# Nanobody edits at the surface of a GrpB family protein

The target was a GrpB family protein from Alphaproteobacteria, possibly a single domain of it.

Target sequence: MRERFVLAPDADRARRRAEATFAELVPLLRAILPSEAEIHHIGATSIAGCLTKGDLDIIVRLPAEAFGTAERALAERFDPNIGTIRTADFASFKDDDRDPQLGILLTAFGSDYDFFLDFHRALVTDQAAVAAYNALKARCDGGDMDDYREEKGRFIRAVIASRGNAGASE

Starting nanobody (VHH) sequence: QLQLVESGGGLVQAGGSMRLSCAASGSGSIFEMGWHRQAPGKQRELVAAINRDRTKYDDSVKGRFTISRDNTKNTVYLQMNSLKVEDTAVYYCARIVLLSLGFKEYWGQGTQVTVSS

In silico complex, binder last:
Amino acid sequence: MRERFVLAPDADRARRRAEATFAELVPLLRAILPSEAEIHHIGATSIAGCLTKGDLDIIVRLPAEAFGTAERALAERFDPNIGTIRTADFASFKDDDRDPQLGILLTAFGSDYDFFLDFHRALVTDQAAVAAYNALKARCDGGDMDDYREEKGRFIRAVIASRGNAGASE
Amino acid sequence: QLQLVESGGGLVQAGGSMRLSCAASGSGSIFEMGWHRQAPGKQRELVAAINRDRTKYDDSVKGRFTISRDNTKNTVYLQMNSLKVEDTAVYYCARIVLLSLGFKEYWGQGTQVTVSS
């Protein structure tokens, strides 16, 4: 049976639940991560007016020399996300048994993978981008999850490309 | 979904040259394309990759190997010059696709490159 993409019926409630869970997790993450780590709530539950399946997504960003320590610390508390690659400067963790389900991305500053916070910020400041993102989500609702993942990947890259590398570095 | 078709491997004398090709078909938001190799008894290692206009190379092949792409054919090439016996390996084409907040790797079946002394 193939996984389906299903939007939460009440996006505002999903966002409030994710925000509350993020606030609860911040002290835990701060206690185990290197002090240089930036911890950010990202994804649809961090954007007002955005449709969402309800997951909490977090990105942790830090200097390359602190990556290994942070990866080991996160691995003690969270399962690796085997649905994505792991590299010397990018890793992903998950907890699908939580409600909301949790995703944590870990990346070094300036890595090739260090653009998800830029995507978040682009959507926060651009109502037309949020509307386009919502239209994409609405088209995919009830459909195949892998098709949604592909469409979302294309959308993220299009948004990042439209802002250019100078915007991404700021 | 993504299918990779490799060509160009074979036997070559040390000091010689060889060019590998990898064409991709299917859908996906391509993040990175590249070549990896696996010598007998060793782990698969990155040889060269191209991400947008950036390239990266393993130190052991810098100056000898060149990765390039043809965007119109969705194809990546590896030009291998000044080949050494140590370059003997199965060479795998790889692609990384951005899927949601993650990345998925797709692999070709591999092509043998054998460098004789």
């Amino acid at each position: 049976m193939r996984e389906r993409f299903v939007l939460a019926p009440d996006a505002d409630r999903a966002r409030r639940r994710a925000e509350a869970t993020f606030a609860e997790l911040v002290p835990l993450l701060r206690a185990i991560l290197p002090s240089e780590a930036e911890i950010h709530h990202i994804g649809a539950t961090s954007i007002a007016g955005c449709l969402t399946k309800g997951d909490l997504d977090i990105i942790v960003r830090l200097p390359a020399e602190a990556f290994g320590t942070a990866e080991r610390a996160l691995a003690e508390r969270f399962d690796p996300n085997i649905g994505t690659i792991r590299t010397a400067d990018f890793a992903s963790f998950k907890d699908d048994d939580r409600d909301p389900q949790l995703g944590i991305l870990l990346t070094a500053f300036g890595s090739d993978y260090d653009f998800f916070l830029d995507f978040h910020r682009a959507l926060v400041t651009d109502q037309a981008a949020v509307a386009a993102y919502n239209a994409l989500k609405a088209r995919c609702d009830g459909g195949d999850m892998d098709d949604y993942r592909e469409e979302k990947g294309r959308f993220i890259r299009a948004v990042i490309a439209s802002r250019g590398n100078a915007g991404a570095s700021e | 979904q993504l299918q990779l078709v490799e060509s160009g491997g074979g036997l070559v004398q040390a000091g010689g040259s060889m060019r590998l090709s990898c064409a991709a078909s299917g859908s996906g938001s391509i993040f990175e394309m590249g070549w990896h190799r696996q010598a007998p008894g060793k782990q698969r290692e990155l040889v060269a990759a191209i991400n947008r206009d950036r390239t990266k190379y393993d130190d052991s092949v810098k100056g000898r190997f060149t990765i390039s792409r043809d965007n119109t054919k969705n194809t990546v090439y590896l030009q291998m010059n000044s080949l050494k016996v140590e370059d003997t390996a199965v060479y795998y084409c790889a692609r990384i696709v951005l899927l949601s907040l993650g990345f998925k790797e797709y692999w070709g079946q591999g092509t043998q490159v054998t460098v004789s002394s």

The target site combined hydrophobic residues, including Ile85, Phe90, Phe115 and Phe116, with an acidic loop residue, Asp112, and a largely charged helical stretch from Arg149 to Arg157. The binder reached it through all three binding loops, CDR1 to CDR3. Numbering is sequential along each chain and follows no antibody scheme.

Every structure and effect on binding reported here was computed, not measured. Each design was made from the current lead, initially the starting nanobody.

## 1. Phe103 to Tyr

Binder Phe103, in CDR3, packed against target Ile85, Phe90, Tyr113, Phe115 and Phe116, while its backbone hydrogen-bonded to Thr84 and Ile85. With Tyr in its place, predicted binding appeared greatly diminished. No reliable pose emerged. Tyrosine adds only a hydroxyl, which probably lacked room or a polar partner in this hydrophobic pocket.

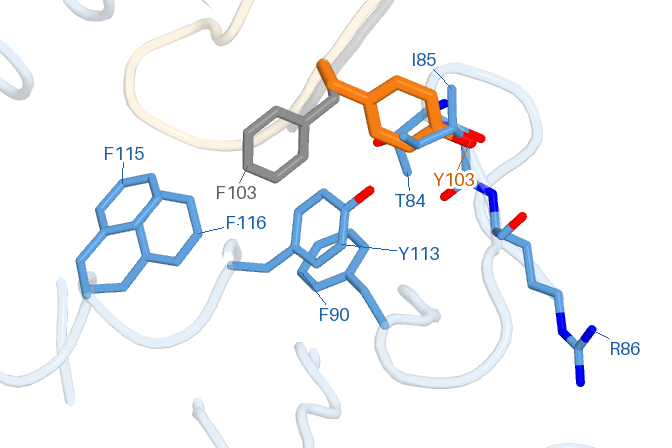
Phe103 to Tyr on the earlier pose, with the old side chain gray, the new one orange and target residues, including Ile85, Phe90 and Phe116, blue. The close-ups each come from a single predicted structure, whose polar contacts are dashed; the text counts only contacts that most of the models share.

## 2. Leu98 to Thr

Leu98 of CDR3 lay against target Phe115, Phe116, Gly153, Ile156 and Arg157. Modelled binding after the edit to Thr was sharply reduced. The binder could not be placed with confidence. Threonine is shorter and more polar, and presumably could not span the gap between the target's aromatic rings and the helix.

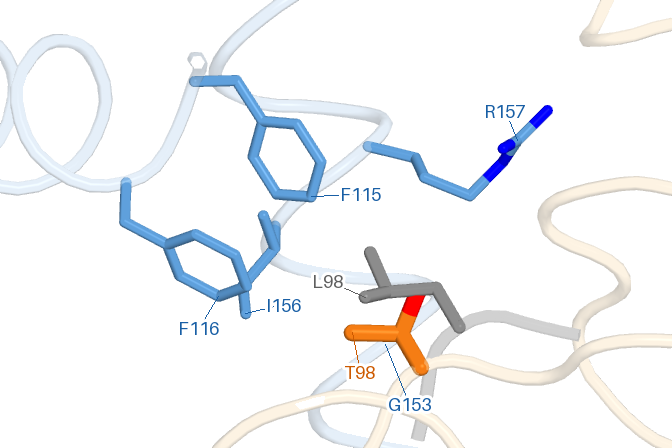
Leu98 to Thr beside target Phe115, Phe116 and Ile156.

## 3. Arg52 to Phe and Phe103 to Gln

Arg52 of CDR2 had no consistent target contact, whereas binder Phe103 filled the aromatic pocket. The predicted effect of the two edits was much weaker binding. The pose was uncertain. A polar amide seemed a poor substitute for the ring, although the edits were not separated.

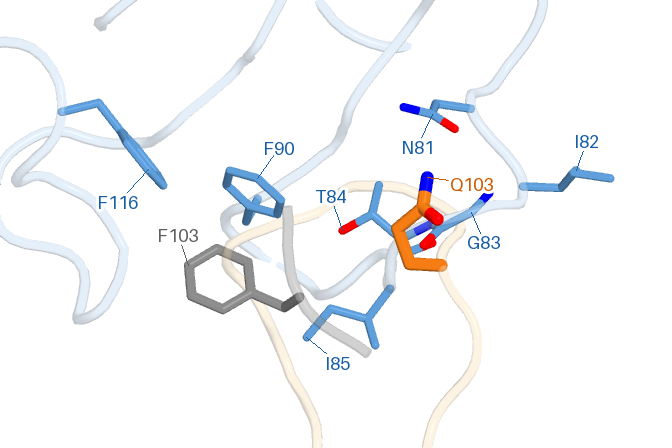
Phe103 to Gln on the earlier pose, near target Ile85, Phe90 and Phe116.

## 4. Asn51 to Tyr and Lys56 to Tyr

In CDR2, Asn51 grazed target Asp112 and Lys56 formed a salt bridge with it. Carrying both tyrosines, the binder was expected to interact far more weakly than the current lead. No dependable contacts were obtained. Two large rings may have crowded the target loop, and the part played by the lost charge was unclear.

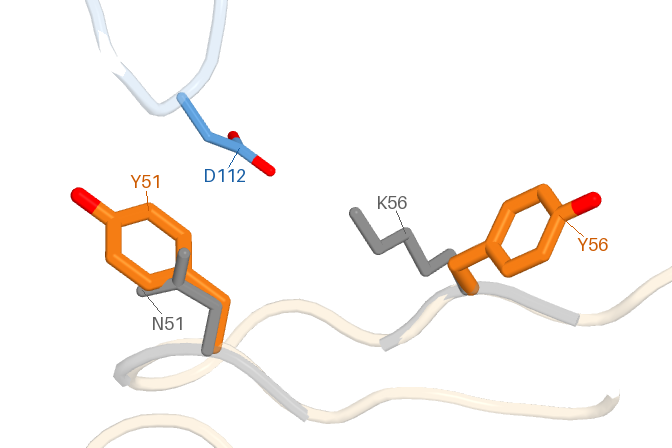
Asn51 to Tyr and Lys56 to Tyr on the earlier pose, with target Asp112.

## 5. Ser29 to Phe and Asn51 to Tyr

Ser29 of CDR1 rested on target Arg154, and binder Asn51 only just reached target Asp112. This variant was predicted to engage the target about as strongly as the current lead, which was retained. Binder Phe29 packed against target Arg154 and Arg157, and Tyr51 against target Asp112. Binder Arg52 also approached target Arg157, and their repulsion may have offset the added packing. Since Tyr51 was accommodated here, the loss in design 4 probably involved Tyr56, alone or in combination.

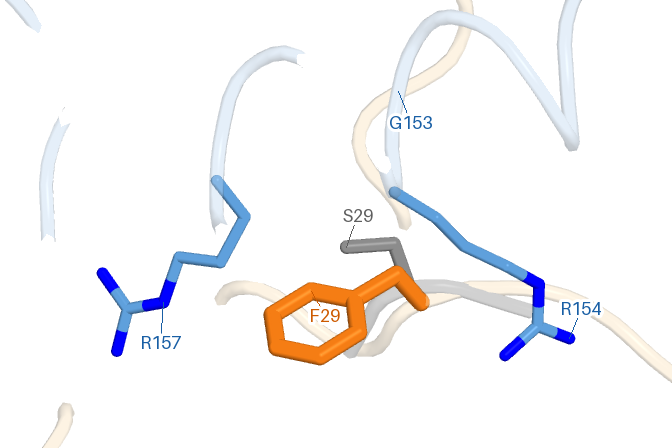
Ser29 to Phe beside target Gly153, Arg154 and Arg157.

## 6. Leu98 to Asn

This edit put an amide in place of the binder leucine that bridged target Phe115, Phe116 and the helix around Ile156. Computed affinity after the edit was reduced. The binder adopted a different pose, with Asn98 touching target Thr84 and hydrogen-bonding to the backbone of Gly83 and Ile85. As with threonine, a polar side chain seemed unable to replace leucine's hydrophobic packing.

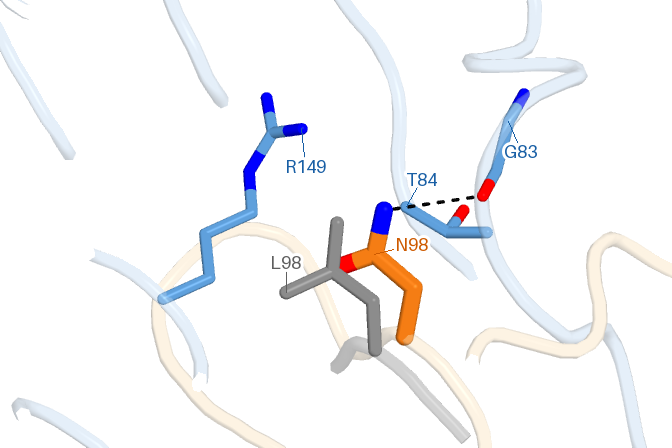
Leu98 to Asn, with the old binder laid onto the new pose, near target Gly83, Thr84 and Arg149.

## 7. Lys56 to Tyr and Leu101 to Ala

Binder Lys56 paired with target Asp112, while Leu101 of CDR3 contacted target Asp57, Leu105, Phe116 and Lys152. In the presence of both edits, modelled binding appeared severely diminished. No convincing pose was found. Alanine may have left a cavity, but Tyr56, shared with design 4, could also have been responsible.

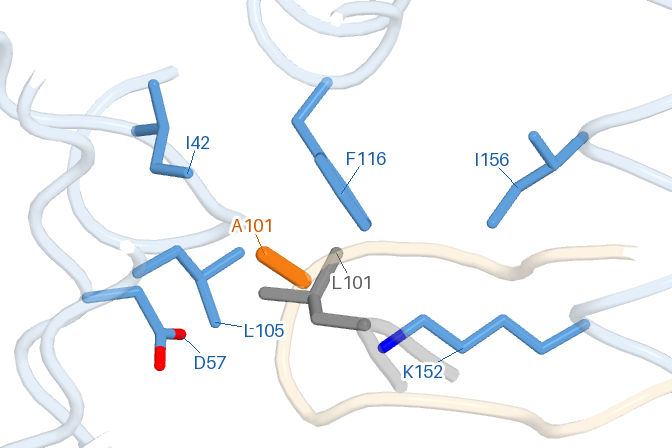
Leu101 to Ala among target Asp57, Leu105, Phe116 and Lys152.

## 8. Leu99 to His and Phe103 to Leu

Leu99 of CDR3 leaned on target Arg149 and Glu150, and binder Phe103 occupied the aromatic pocket. Predicted binding after these edits was greatly reduced. The binder's placement was unresolved. Leucine at 103 remained hydrophobic but perhaps filled the pocket less well than a flat ring, and His99 may have added to the loss.

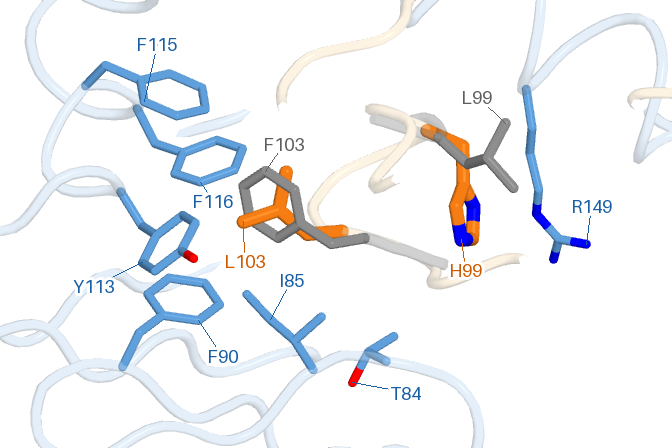
Phe103 to Leu and Leu99 to His, with target Phe90, Phe116 and Arg149.

## 9. Asn51 to Ile

Binder Asn51, in only glancing contact with target Asp112, was now edited alone. The expected effect of Ile was stronger binding, and this design became the current lead. Ile51 packed against target Asp112, and binder Glu32 no longer sat close to that like charge. The compact, branched side chain plausibly improved the fit while indirectly easing repulsion.

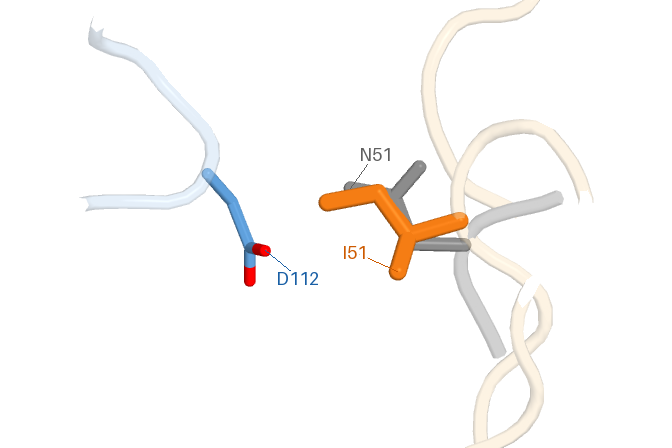
Asn51 to Ile beside target Asp112.

## 10. Arg54 to Tyr and Ser100 to Tyr

Arg54 of CDR2 formed a salt bridge with target Asp112. Ser100 of CDR3 touched and hydrogen-bonded to target Arg149 and Lys152. Carrying both edits, the binder formed a far weaker computed interaction than the current lead. Without a trustworthy pose, lost charge pairing and crowding against the helix both remained possible causes.

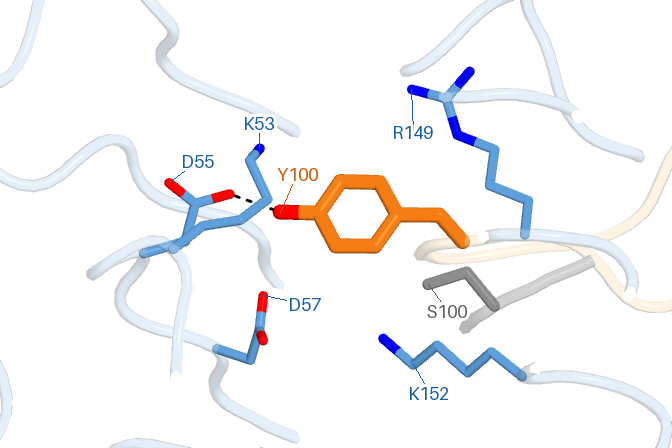
Ser100 to Tyr near target Asp57, Arg149 and Lys152.

## 11. Ile30 to Trp and Ile51 to His

The backbone of Ile30, in CDR1, hydrogen-bonded to target Arg157, and binder Ile51 rested against target Asp112. The variant was predicted to engage the target much less strongly than the current lead. Its contacts were too uncertain to explain why. The bulk of tryptophan or the removal of the recently gained isoleucine could each have contributed.

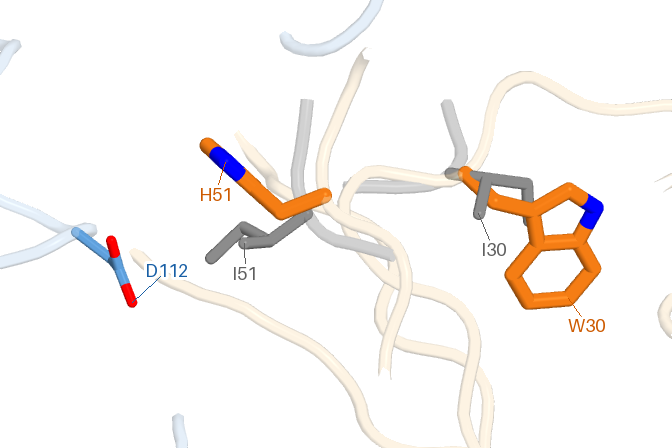
Ile51 to His and Ile30 to Trp on the earlier pose, with target Asp112.

## 12. Ser27 to Asp and Phe103 to Leu

Ser27 of CDR1 hydrogen-bonded to target Glu150, while binder Phe103 sat among the target's aromatic rings. Predicted affinity after the pair of edits fell steeply. No pose could be assigned reliably. Asp27 may have repelled target Glu150, but the similar result in design 8 pointed to their common edit, Phe103 to Leu.

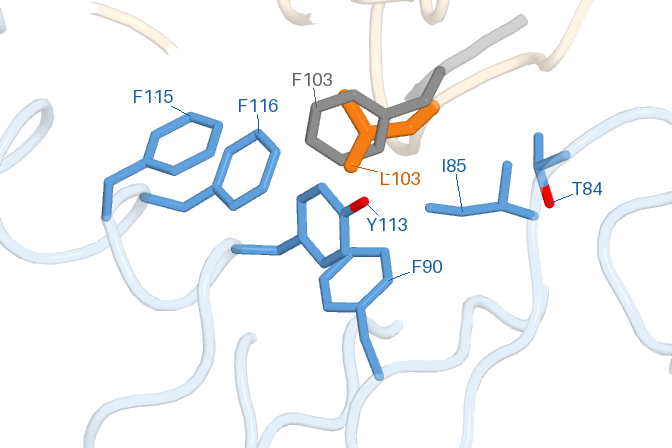
Phe103 to Leu among target Ile85, Phe90, Tyr113 and Phe116.

## 13. Ser100 to Gly and Gly102 to Asn

In CDR3, Ser100 hydrogen-bonded to target Arg149 and Lys152, and Gly102 brushed target Thr84. In the presence of both edits, modelled binding appeared enhanced, and they joined Ile51 in the current lead.

Gly100 kept the backbone hydrogen bond with target Arg149 but gave up contact with Lys152. Binder Asn102 hydrogen-bonded to target Asn81 and packed against Gly83 and Thr84. Elsewhere, the backbone of binder Gly28 bonded to target Glu150, while binder Ile96 and Leu101 lost contact with target Ile85 and Leu105, respectively. The new hold on the target loop may have outweighed these losses, though neither edit was tested alone.

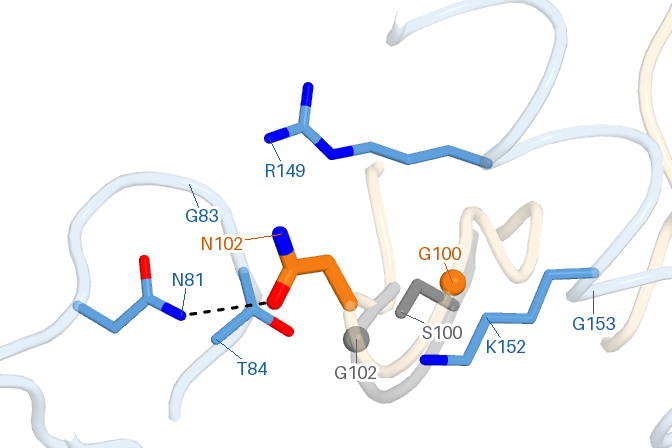
Ser100 to Gly and Gly102 to Asn, with target Asn81, Thr84, Arg149 and Lys152.

## 14. Ser29 to Ala and Phe31 to His

In the current lead's CDR1, Ser29 touched target Arg154 and hydrogen-bonded to Arg157. Binder Phe31 lay against target Asp112, Tyr113 and Phe115. Computed binding after the two edits was improved, and both were carried forward.

Ala29 nestled against target Gly153, Arg154 and Arg157. Binder His31 left target Phe115 but kept the other contacts and added a hydrogen bond to the Asp112 backbone. A small methyl group on the helix and a polar ring at the loop may together have fitted better. Binder Ile96 regained target Ile85 as binder Glu105 drew away from it. The binder's Gly28 hydrogen bond and Lys56 salt bridge also disappeared, suggesting that neither was essential.

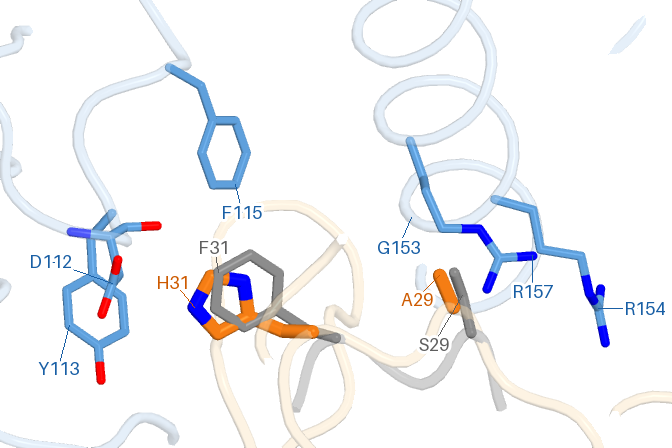
Phe31 to His and Ser29 to Ala, with target Asp112, Tyr113, Arg154 and Arg157.

## 15. Gly28 to Val and Leu101 to Phe

Gly28 of CDR1 skimmed target Glu150, and binder Leu101 contacted target Asp57, Phe116 and Lys152. The predicted effect of the edits was weaker binding. Phe101 additionally reached target Ile42, Gly43, Leu105 and Ile156, and the binder's Lys56 and Glu105 contacts returned. However, Val28 found no stable partner, and binder Ala29 lost its packing on the helix. Valine may have distorted CDR1 where glycine had allowed a close approach.

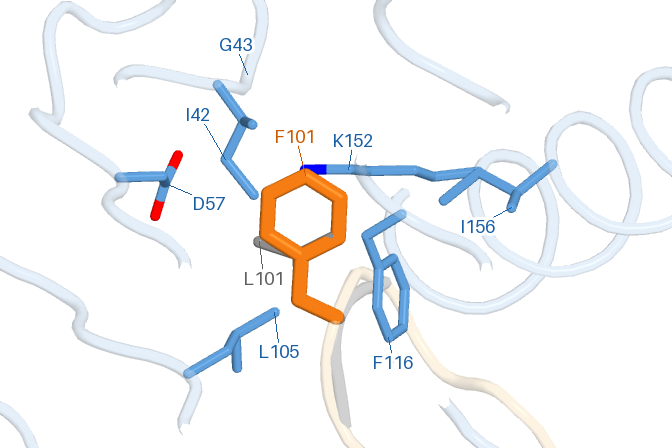
Leu101 to Phe among target Ile42, Asp57, Phe116 and Ile156.

## 16. Leu101 to Phe and Glu105 to Leu

The same edit of binder Leu101, beside target Phe116, was paired with one at Glu105 of CDR3, which scarcely reached target Ile85. Carrying both, the binder formed a modelled interaction that roughly matched that of the current lead, and neither edit was kept. Phe101 again made broader contacts, binder Leu105 stayed peripheral, and binder Ser27 gained a hydrogen bond to target Arg154. The ring therefore seemed tolerated without clear benefit, making Val28 the likelier liability in design 15.

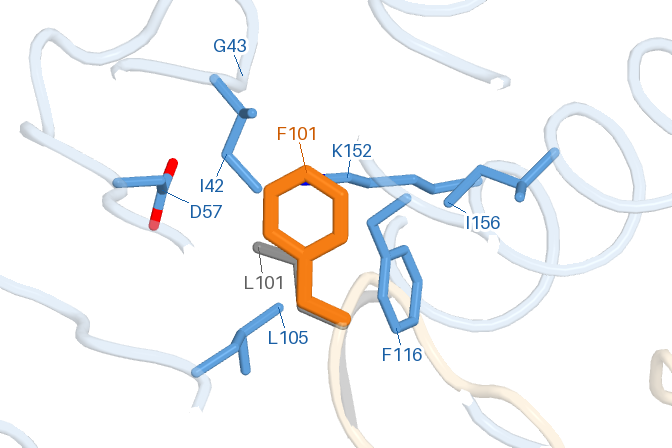
Leu101 to Phe near target Gly43, Leu105, Phe116 and Lys152.

## 17. Ala29 to Pro and Phe103 to Val

Binder Ala29 sat against target Gly153, Arg154 and Arg157, and binder Phe103 filled the aromatic pocket. This variant was expected to engage the target far less strongly than the current lead. Val103 preserved the backbone hydrogen bonds but no longer reached target Phe115, and Pro29 lost target Arg157. Among other shifts, binder Leu98 lost target Phe116, binder His31 traded packing on target Asp112 for Phe115, and binder Glu32 again neared that aspartate. An underfilled pocket was a plausible cause, although proline may have contributed.

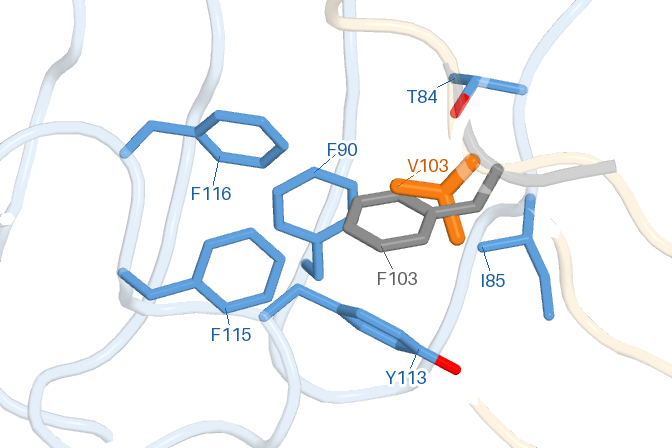
Phe103 to Val among target Ile85, Phe90, Phe115 and Phe116.

## The final design and the target's preferences

Design 14 was the best overall, with far stronger predicted binding than the starting nanobody. It carried Ser29 to Ala, Phe31 to His, Asn51 to Ile, Ser100 to Gly and Gly102 to Asn, and its interface was modelled with confidence.

Final sequence: QLQLVESGGGLVQAGGSMRLSCAASGSGAIHEMGWHRQAPGKQRELVAAIIRDRTKYDDSVKGRFTISRDNTKNTVYLQMNSLKVEDTAVYYCARIVLLGLNFKEYWGQGTQVTVSS

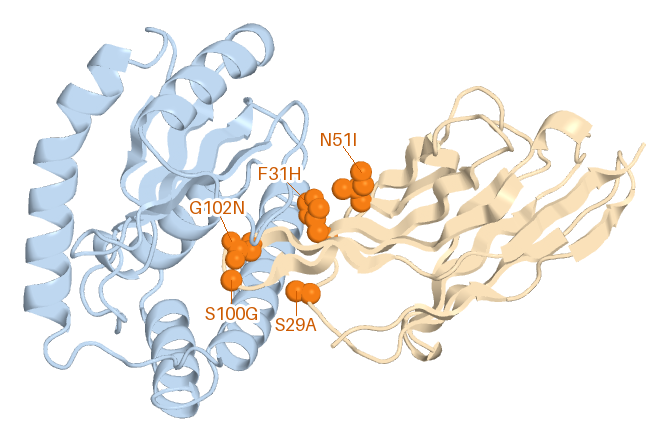
The final complex, with the target pale blue, the binder pale orange and side chains that differ from the start as orange spheres.

The predictions favored a hydrophobic CDR3 core, with Phe103 in the target's aromatic pocket, Leu98 between target Phe115, Phe116 and Ile156, and a sizeable nonpolar residue at binder position 101. Around that core, the preferred binder placed Leu99 and the backbone of Gly100 against target Arg149, and offered Asn102 as a hydrogen-bond partner to target Asn81.

At the rim, they favored a small Ala29 against the target helix, and surrounded target Asp112 with the binder's polar His31, compact Ile51 and positive Arg54. Of the retained edits, only Ile51 was assessed alone.

The predictions argued most directly against polar residues at binder position 98 and against replacing Phe103, even with tyrosine. Paired edits also suggested avoiding tyrosine at binder positions 54, 56 and 100, valine at 28, and acidic side chains close to target Asp112 or Glu150.